Interviewer: A phenylalanine juts from a helix among charged side chains on our target, a DUF3227 domain-containing protein from the TACK group. The binder is a nanobody, and both chains are numbered sequentially.

Target: MANWGARRGFVEVLRHVFRRFLCSSLGESAGEAVLFFLERDLGRDPFEVLWDDPGAFYSALERIFGAGAKVIMNILTAGVNGECGLNMSPERFIELMRSGSVKEIQSLLRKIAESYKSKEDGTK

Starting nanobody: QVQLVESGGGLVQAGGSLRLSCAASGFTFSDRTMYWYRQAPGKEREWVAAISTGGSVKEYADSVKGRFTISRDNAKNTVYLQMNSLKPEDTAVYYCYVRLYRPYWGQGTQVTVSA

Co-folded model of the target and the binder:
Amino acid sequence: MANWGARRGFVEVLRHVFRRFLCSSLGESAGEAVLFFLERDLGRDPFEVLWDDPGAFYSALERIFGAGAKVIMNILTAGVNGECGLNMSPERFIELMRSGSVKEIQSLLRKIAESYKSKEDGTK
Amino acid sequence: QVQLVESGGGLVQAGGSLRLSCAASGFTFSDRTMYWYRQAPGKEREWVAAISTGGSVKEYADSVKGRFTISRDNAKNTVYLQMNSLKPEDTAVYYCYVRLYRPYWGQGTQVTVSA
């Protein structure tokens, strides 16, 4: 119960941040297309899926984009590393998602959202 | 509080045009895919069109492809449906829709196309 409000807040920030990672790397059209087709395939908000079931998120990327899923994960991992000052490999991020390490993924996602909000508040 | 408010519906003769608008509030509009659905009397609600966050990807139901155009203005938090070459079969209540943590629907706007 206490996590629903916090979850909603984190998911909203993650959508914004990850959209920026994709669009800045791929261009606006391609970044938008990734998220558009991911939402269509999942039938719901991809970033809620990422929070609830990271394995399903990664599986959808593979289903839609094939080998391109790795390119997308490279982009997302680079963005996470830059945002949080980490040095995680894309292979490690993929493994966390595929293994269903939900709590570990949620801890990482929370850190990303908090880091972004801290920087956004500072620029105001 | 999420709100979707449709407008622009009305009575039009077959072959005519209408432009629907949906004003959105209570969420980050520019981060969300927006959808139009419609429901004819006695029928199930059906998908009509979808538009990506920046408008670069658009999809349409086969029944409206080539006649309807979805667009958006992120500065005005508004999604549009331009409906051309209208047919009596297009008569329905048209709904704006967004998928957030749960589905949100507008109140709908009636479109009636007379022969």

How does the nanobody sit?

Designer: Its CDR1 and CDR2 residues gather around that target residue, Phe36, and the nearby Glu32, Glu39 and Arg40. All structures and binding effects here are computed estimates, which only experiments could confirm.

Interviewer: The first design puts leucine in place of the nanobody's Thr33, which contacts target Phe36 and hydrogen-bonds to Glu39, and valine in place of Ile51, which grazes Phe36. Is it predicted to retain less affinity?

Designer: No, it holds more in the model and becomes the parent sequence. Leu33 lies against both target residues, while Val51 stays peripheral. Leucine may cover the aromatic ring better, but the paired substitutions can't be credited separately.

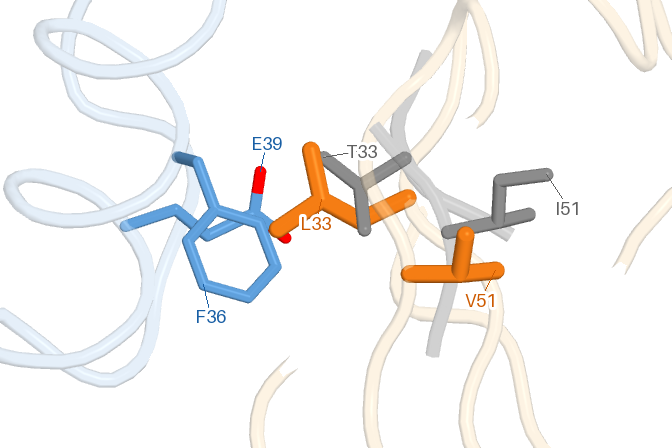
Leucine replaces Thr33 and valine replaces Ile51 near target Phe36 and Glu39, with old side chains gray, new ones orange and target residues blue. Each close-up shows one of several predicted models, with close polar atoms joined by dashes; the text counts only contacts that most of the models share.

Interviewer: Ser56 in CDR2 hydrogen-bonds to target Glu32. Would arginine in its place help or hurt?

Designer: Help, by the prediction, so it's carried forward. Arg56 forms a salt bridge and a backbone hydrogen bond with Glu32 and rests against target Ser29. A long, positive side chain probably suits that exposed carboxylate.

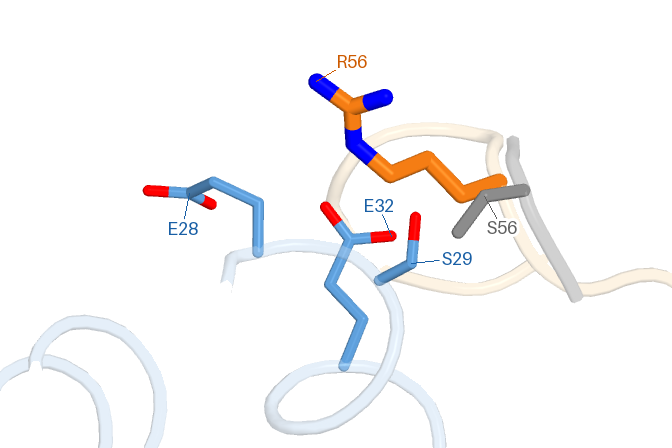
Arginine replaces Ser56 near target Glu28, Ser29 and Glu32.

Interviewer: Take arginine in place of Thr53, which skims target Arg19 and Glu32, with isoleucine in place of Val57, which sits on target Ala33, Phe36 and Phe37. Tell me if that compromises modelled binding.

Designer: Yes, modelled binding is compromised. Ile57 keeps those contacts and adds Glu32. Arg53 pairs with target Glu39 but approaches the positive Arg15, and the nanobody's Arg32 loses its salt bridge to target Glu12. Repulsion may contribute, though either substitution could be responsible.

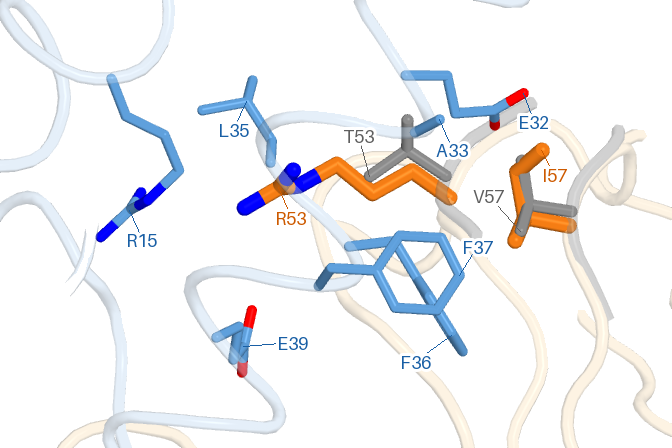
Arginine replaces Thr53 and isoleucine replaces Val57, with target Arg15, Glu32, Phe36, Phe37 and Glu39 among the residues drawn.

Interviewer: Ser52 in CDR2 hydrogen-bonds to target Glu32 and touches Phe36. Comment on whether tyrosine in its place favours or disfavours predicted binding.

Designer: It strongly disfavours it, and no reliable bound arrangement emerges. Serine fits closely between those target residues, where a large ring probably has no room.

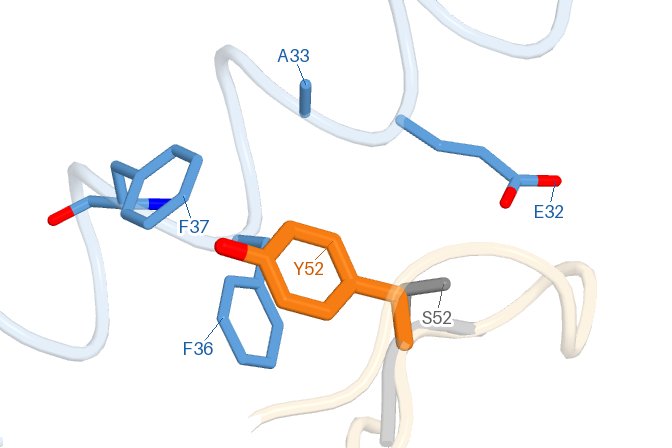
Tyrosine replaces Ser52, overlaid on the parent's pose beside target Glu32, Ala33, Phe36 and Phe37.

Interviewer: Leu100 in CDR3 only brushes target Glu48. With isoleucine in its place, does the design retain less computed affinity?

Designer: No, computed affinity rises, and this becomes the parent sequence. Ile100 makes no consistent target contact, so its own contacts don't explain the gain. However, neighbouring Tyr101 gains hydrogen bonds to target Glu12 and Glu48, and the Gly55 backbone gains one to Glu32. The branched side chain may subtly reposition CDR3.

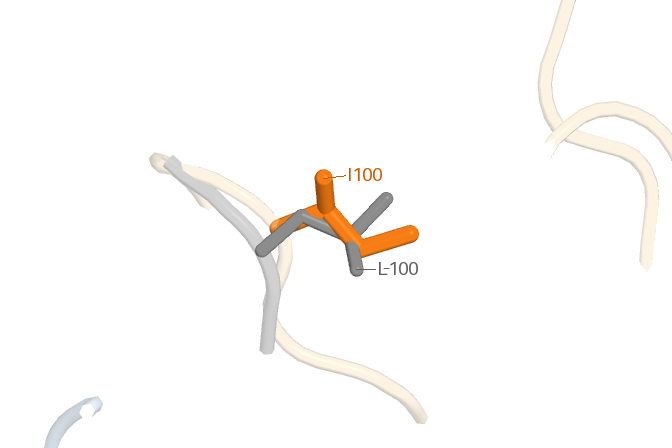
Isoleucine replaces Leu100, with no target residue close enough to be drawn.

Interviewer: The nanobody's Leu33 lies against target Phe36 and Glu39, and its Ala50 also meets Phe36. Would asparagine in place of Leu33, with methionine in place of Ala50, help or hurt?

Designer: Hurt, and badly: the prediction finds no dependable pose. Asparagine could remove hydrophobic cover from the ring, and methionine could crowd it, but this design can't separate those effects.

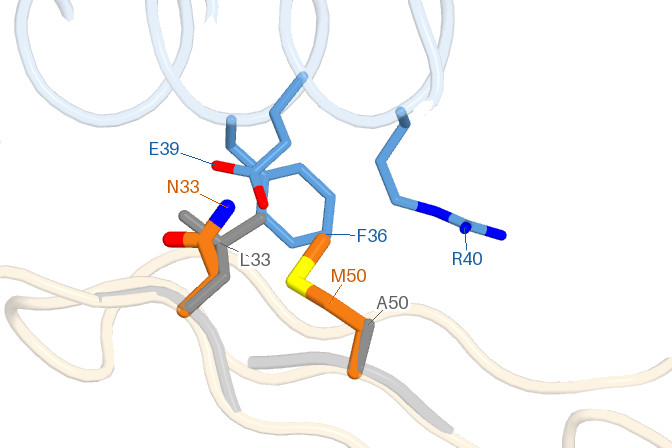
Asparagine replaces Leu33 and methionine replaces Ala50, overlaid on the parent's pose near target Phe36, Glu39 and Arg40.

Interviewer: Asp31 in CDR1 sits near target Glu12, another negative charge. Tell me if tryptophan in its place compromises predicted binding.

Designer: Yes, predicted binding weakens. Trp31 lies against target Glu12 and His16, but contacts shift in CDR2, where Gly55 loses its hydrogen bond to Glu32. A hydrophobic group may be a poor match for this polar patch, even with the repulsion gone.

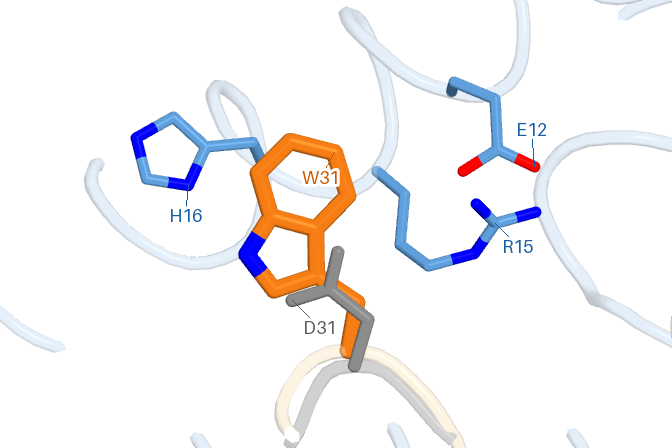
Tryptophan replaces Asp31 near target Glu12, Arg15 and His16.

Interviewer: The nanobody's Arg32 forms salt bridges with target Glu12 and Asp45, while lying near Arg15. Comment on whether aspartate in its place favours or disfavours binding in the model.

Designer: It disfavours modelled binding severely, leaving no trustworthy pose. Reversing the charge presumably turns attraction to both acids into repulsion, which any pull from Arg15 can't offset.

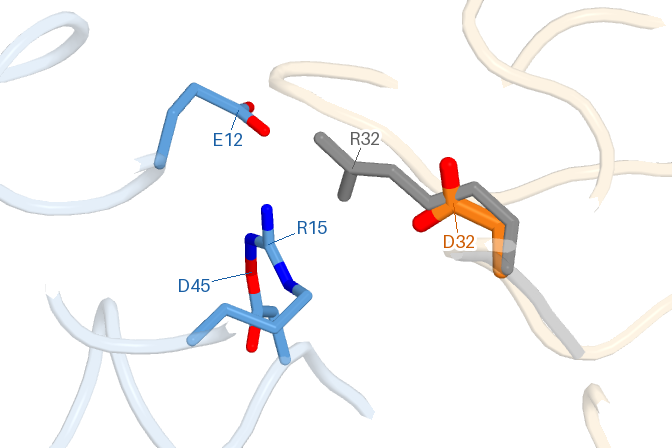
Aspartate replaces Arg32, overlaid on the parent's pose near target Glu12, Arg15 and Asp45.

Interviewer: Ser52 now nestles against target Glu32 and Phe36, still hydrogen-bonding to the glutamate. With valine in its place, is less affinity expected?

Designer: Yes, far less is expected, and the placement becomes uncertain. Valine is only modestly larger, but it branches and has no hydroxyl. That suggests a need for very small size, the hydrogen bond, or both.

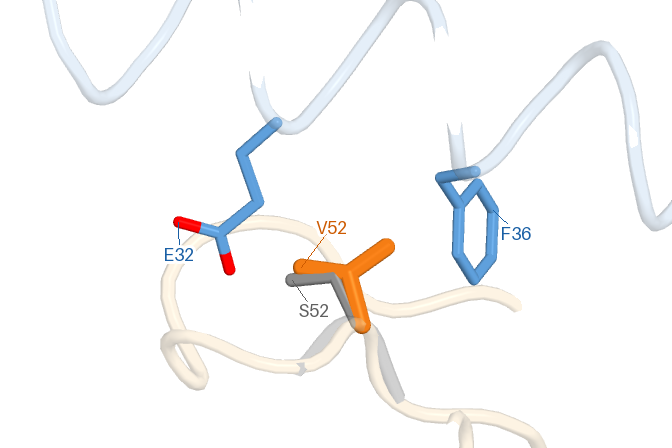
Valine replaces Ser52, overlaid on the parent's pose beside target Glu32 and Phe36.

Interviewer: Would arginine in place of Ser52, beside that same target glutamate and ring, help or hurt?

Designer: Hurt greatly, the model says, again without a convincing complex. The charge complements Glu32, but the space is probably too tight. Tyrosine, valine and arginine differ chemically, yet all are bigger than serine.

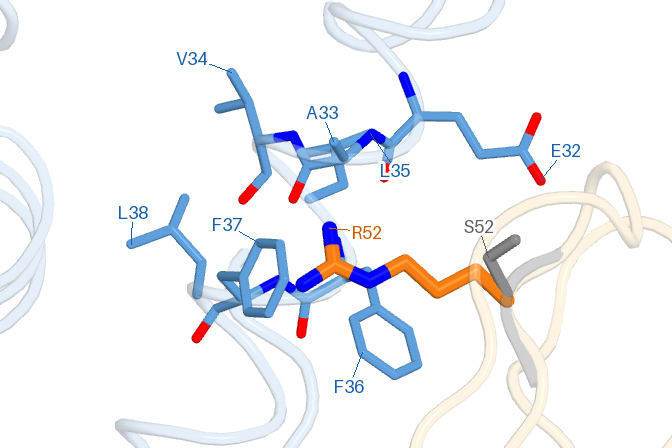
Arginine replaces Ser52, overlaid on the parent's pose beside target residues Glu32 through Leu38.

Interviewer: Consider proline in place of the nanobody's Leu33, which covers target Phe36 and Glu39. Tell me if it compromises computed binding.

Designer: Yes, computed binding suffers, although Pro33 touches both residues. The nanobody's Arg32 trades its salt bridge with target Glu12 for one with Glu39, and Tyr35 loses its hydrogen bond to Glu39. Proline's constrained backbone may disturb its neighbours.

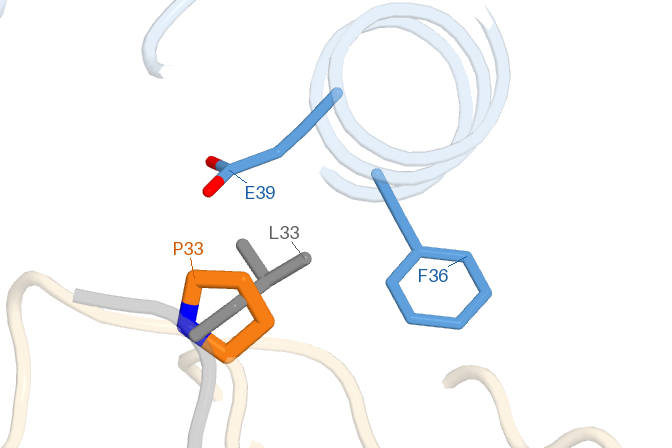
Proline replaces Leu33 near target Phe36 and Glu39.

Interviewer: Val51 in CDR2 hardly reaches target Phe36. Comment on whether leucine in its place favours or disfavours predicted binding.

Designer: It does neither appreciably, so valine stays. Leu51 is just as peripheral, although the nanobody's Ala50 picks up contact with target Arg40. The position seems tolerant of similar aliphatic side chains.

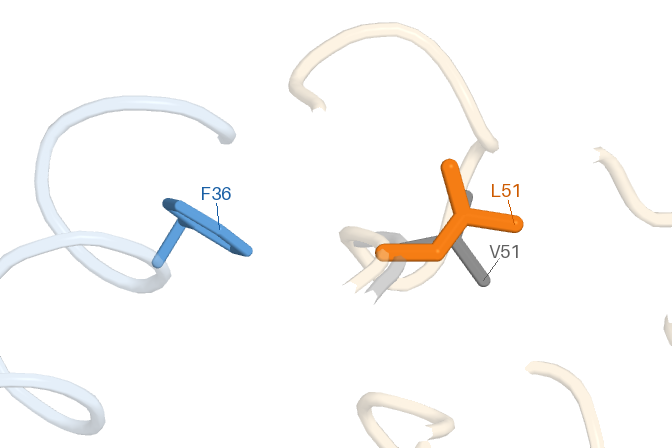
Leucine replaces Val51 near target Phe36.

Interviewer: Val57 in CDR2 rests on target Ala33, Phe36 and Phe37. With lysine in its place, does the design retain less modelled affinity?

Designer: Yes, it retains much less, and the model can't place it with confidence. That patch is nonpolar, so a long, charged side chain probably sacrifices the snug fit while finding no partner there for its charge.

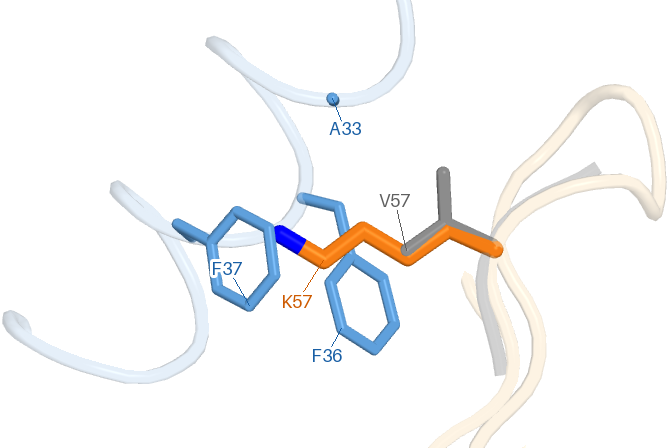
Lysine replaces Val57, overlaid on the parent's pose near target Ala33, Phe36 and Phe37.

Interviewer: Gly54 in CDR2 hydrogen-bonds to target Glu32 through its backbone. Would asparagine in its place help or hurt?

Designer: Hurt considerably, as predicted. Asn54 touches Glu32 and the nanobody's Thr53 gains a hydrogen bond to it, but those from positions 52, 54 and 55 disappear. Glycine likely permits the turn that wraps around this carboxylate.

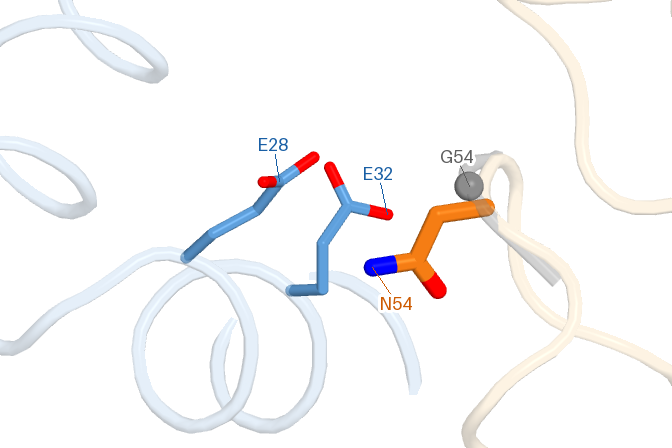
Asparagine replaces Gly54 near target Glu28 and Glu32.

Interviewer: Glu59 in CDR2 leans on target Phe36 and forms a salt bridge with Arg40. Tell me if tyrosine in its place compromises expected binding.

Designer: Yes, expected binding falls sharply, with no credible pose. An aromatic ring might seem suited to Phe36, but it gives up the charge pairing and may crowd the helix.

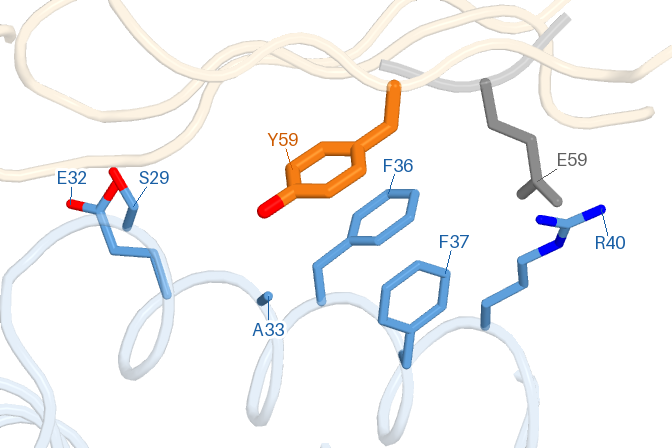
Tyrosine replaces Glu59, overlaid on the parent's pose, with target Phe36, Phe37 and Arg40 among the residues drawn.

Interviewer: Return to the nanobody's Asp31, near the like-charged target Glu12. Comment on whether leucine in its place favours or disfavours computed binding.

Designer: It disfavours it in the calculation. Leu31 merely grazes target Arg15. As with tryptophan, removing the charge doesn't pay, perhaps because these exposed, polar surroundings offer a hydrophobic side chain little.

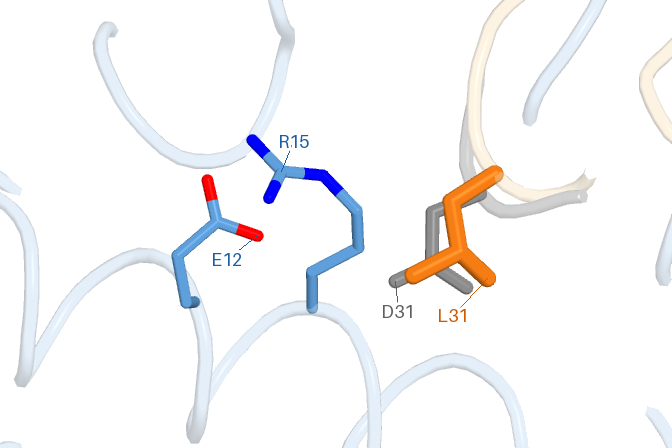
Leucine replaces Asp31 near target Glu12 and Arg15.

Interviewer: And with glutamate in place of Asp31, beside that same target Glu12, is the design predicted to retain less affinity?

Designer: No, predicted affinity is about the same, so aspartate stays. Glu31 remains near Glu12 and adds a hydrogen bond to target His16. Both acids outperform the hydrophobic replacements, possibly because target Arg15 offsets the repulsion.

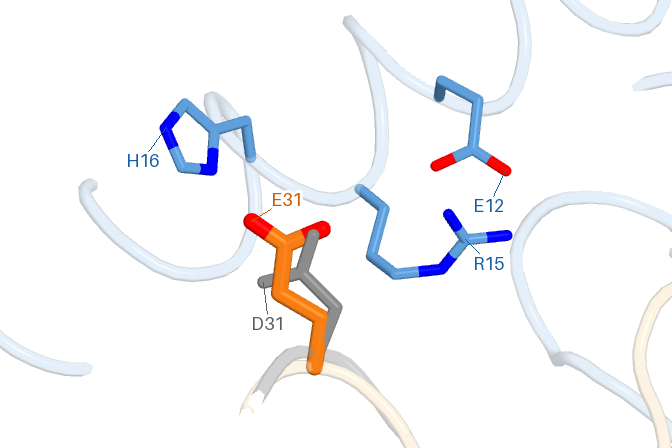
Glutamate replaces Asp31 near target Glu12, Arg15 and His16.

Interviewer: Which design comes out best overall?

Designer: The one carrying Leu33, Val51, Arg56 and Ile100. Its interface is modelled with confidence, and it is predicted to bind far better than the starting nanobody.

Its sequence is: QVQLVESGGGLVQAGGSLRLSCAASGFTFSDRLMYWYRQAPGKEREWVAAVSTGGRVKEYADSVKGRFTISRDNAKNTVYLQMNSLKPEDTAVYYCYVRIYRPYWGQGTQVTVSA

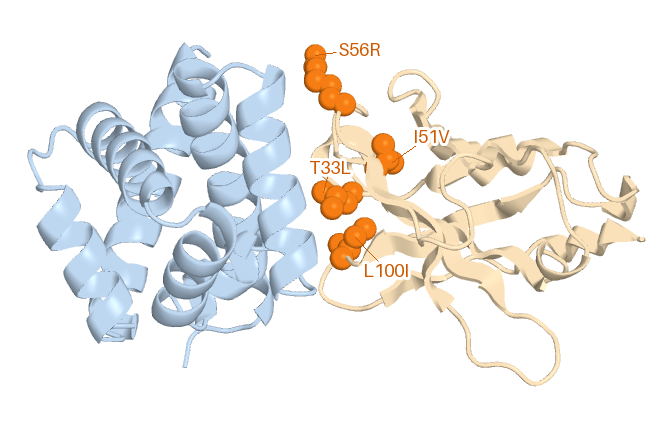
The whole final complex shows the target in pale blue, the nanobody in pale orange and the side chains that differ from the start as orange spheres.

Interviewer: So what does this target want from a binder?

Designer: The predictions favour close nonpolar cover for target Phe36 and its neighbours, supplied by the nanobody's Leu33, Ala50 and Val57. Around target Glu32, they favour a compact turn with small, hydrogen-bonding Ser52, backbone bonds from Gly54 and Gly55, and positive Arg56.

Elsewhere they favour matched charges: the nanobody's Arg32 facing target Glu12 and Asp45, and its Glu59 facing Arg40. Its Tyr35 and Tyr101 add hydrogen bonds, with isoleucine preferred to leucine at position 100.

In the nanobody, they argue against larger residues at 52 or 54, proline at 33, lysine at 57, hydrophobic residues at 31, and giving up the charge pairing at 32 or 59.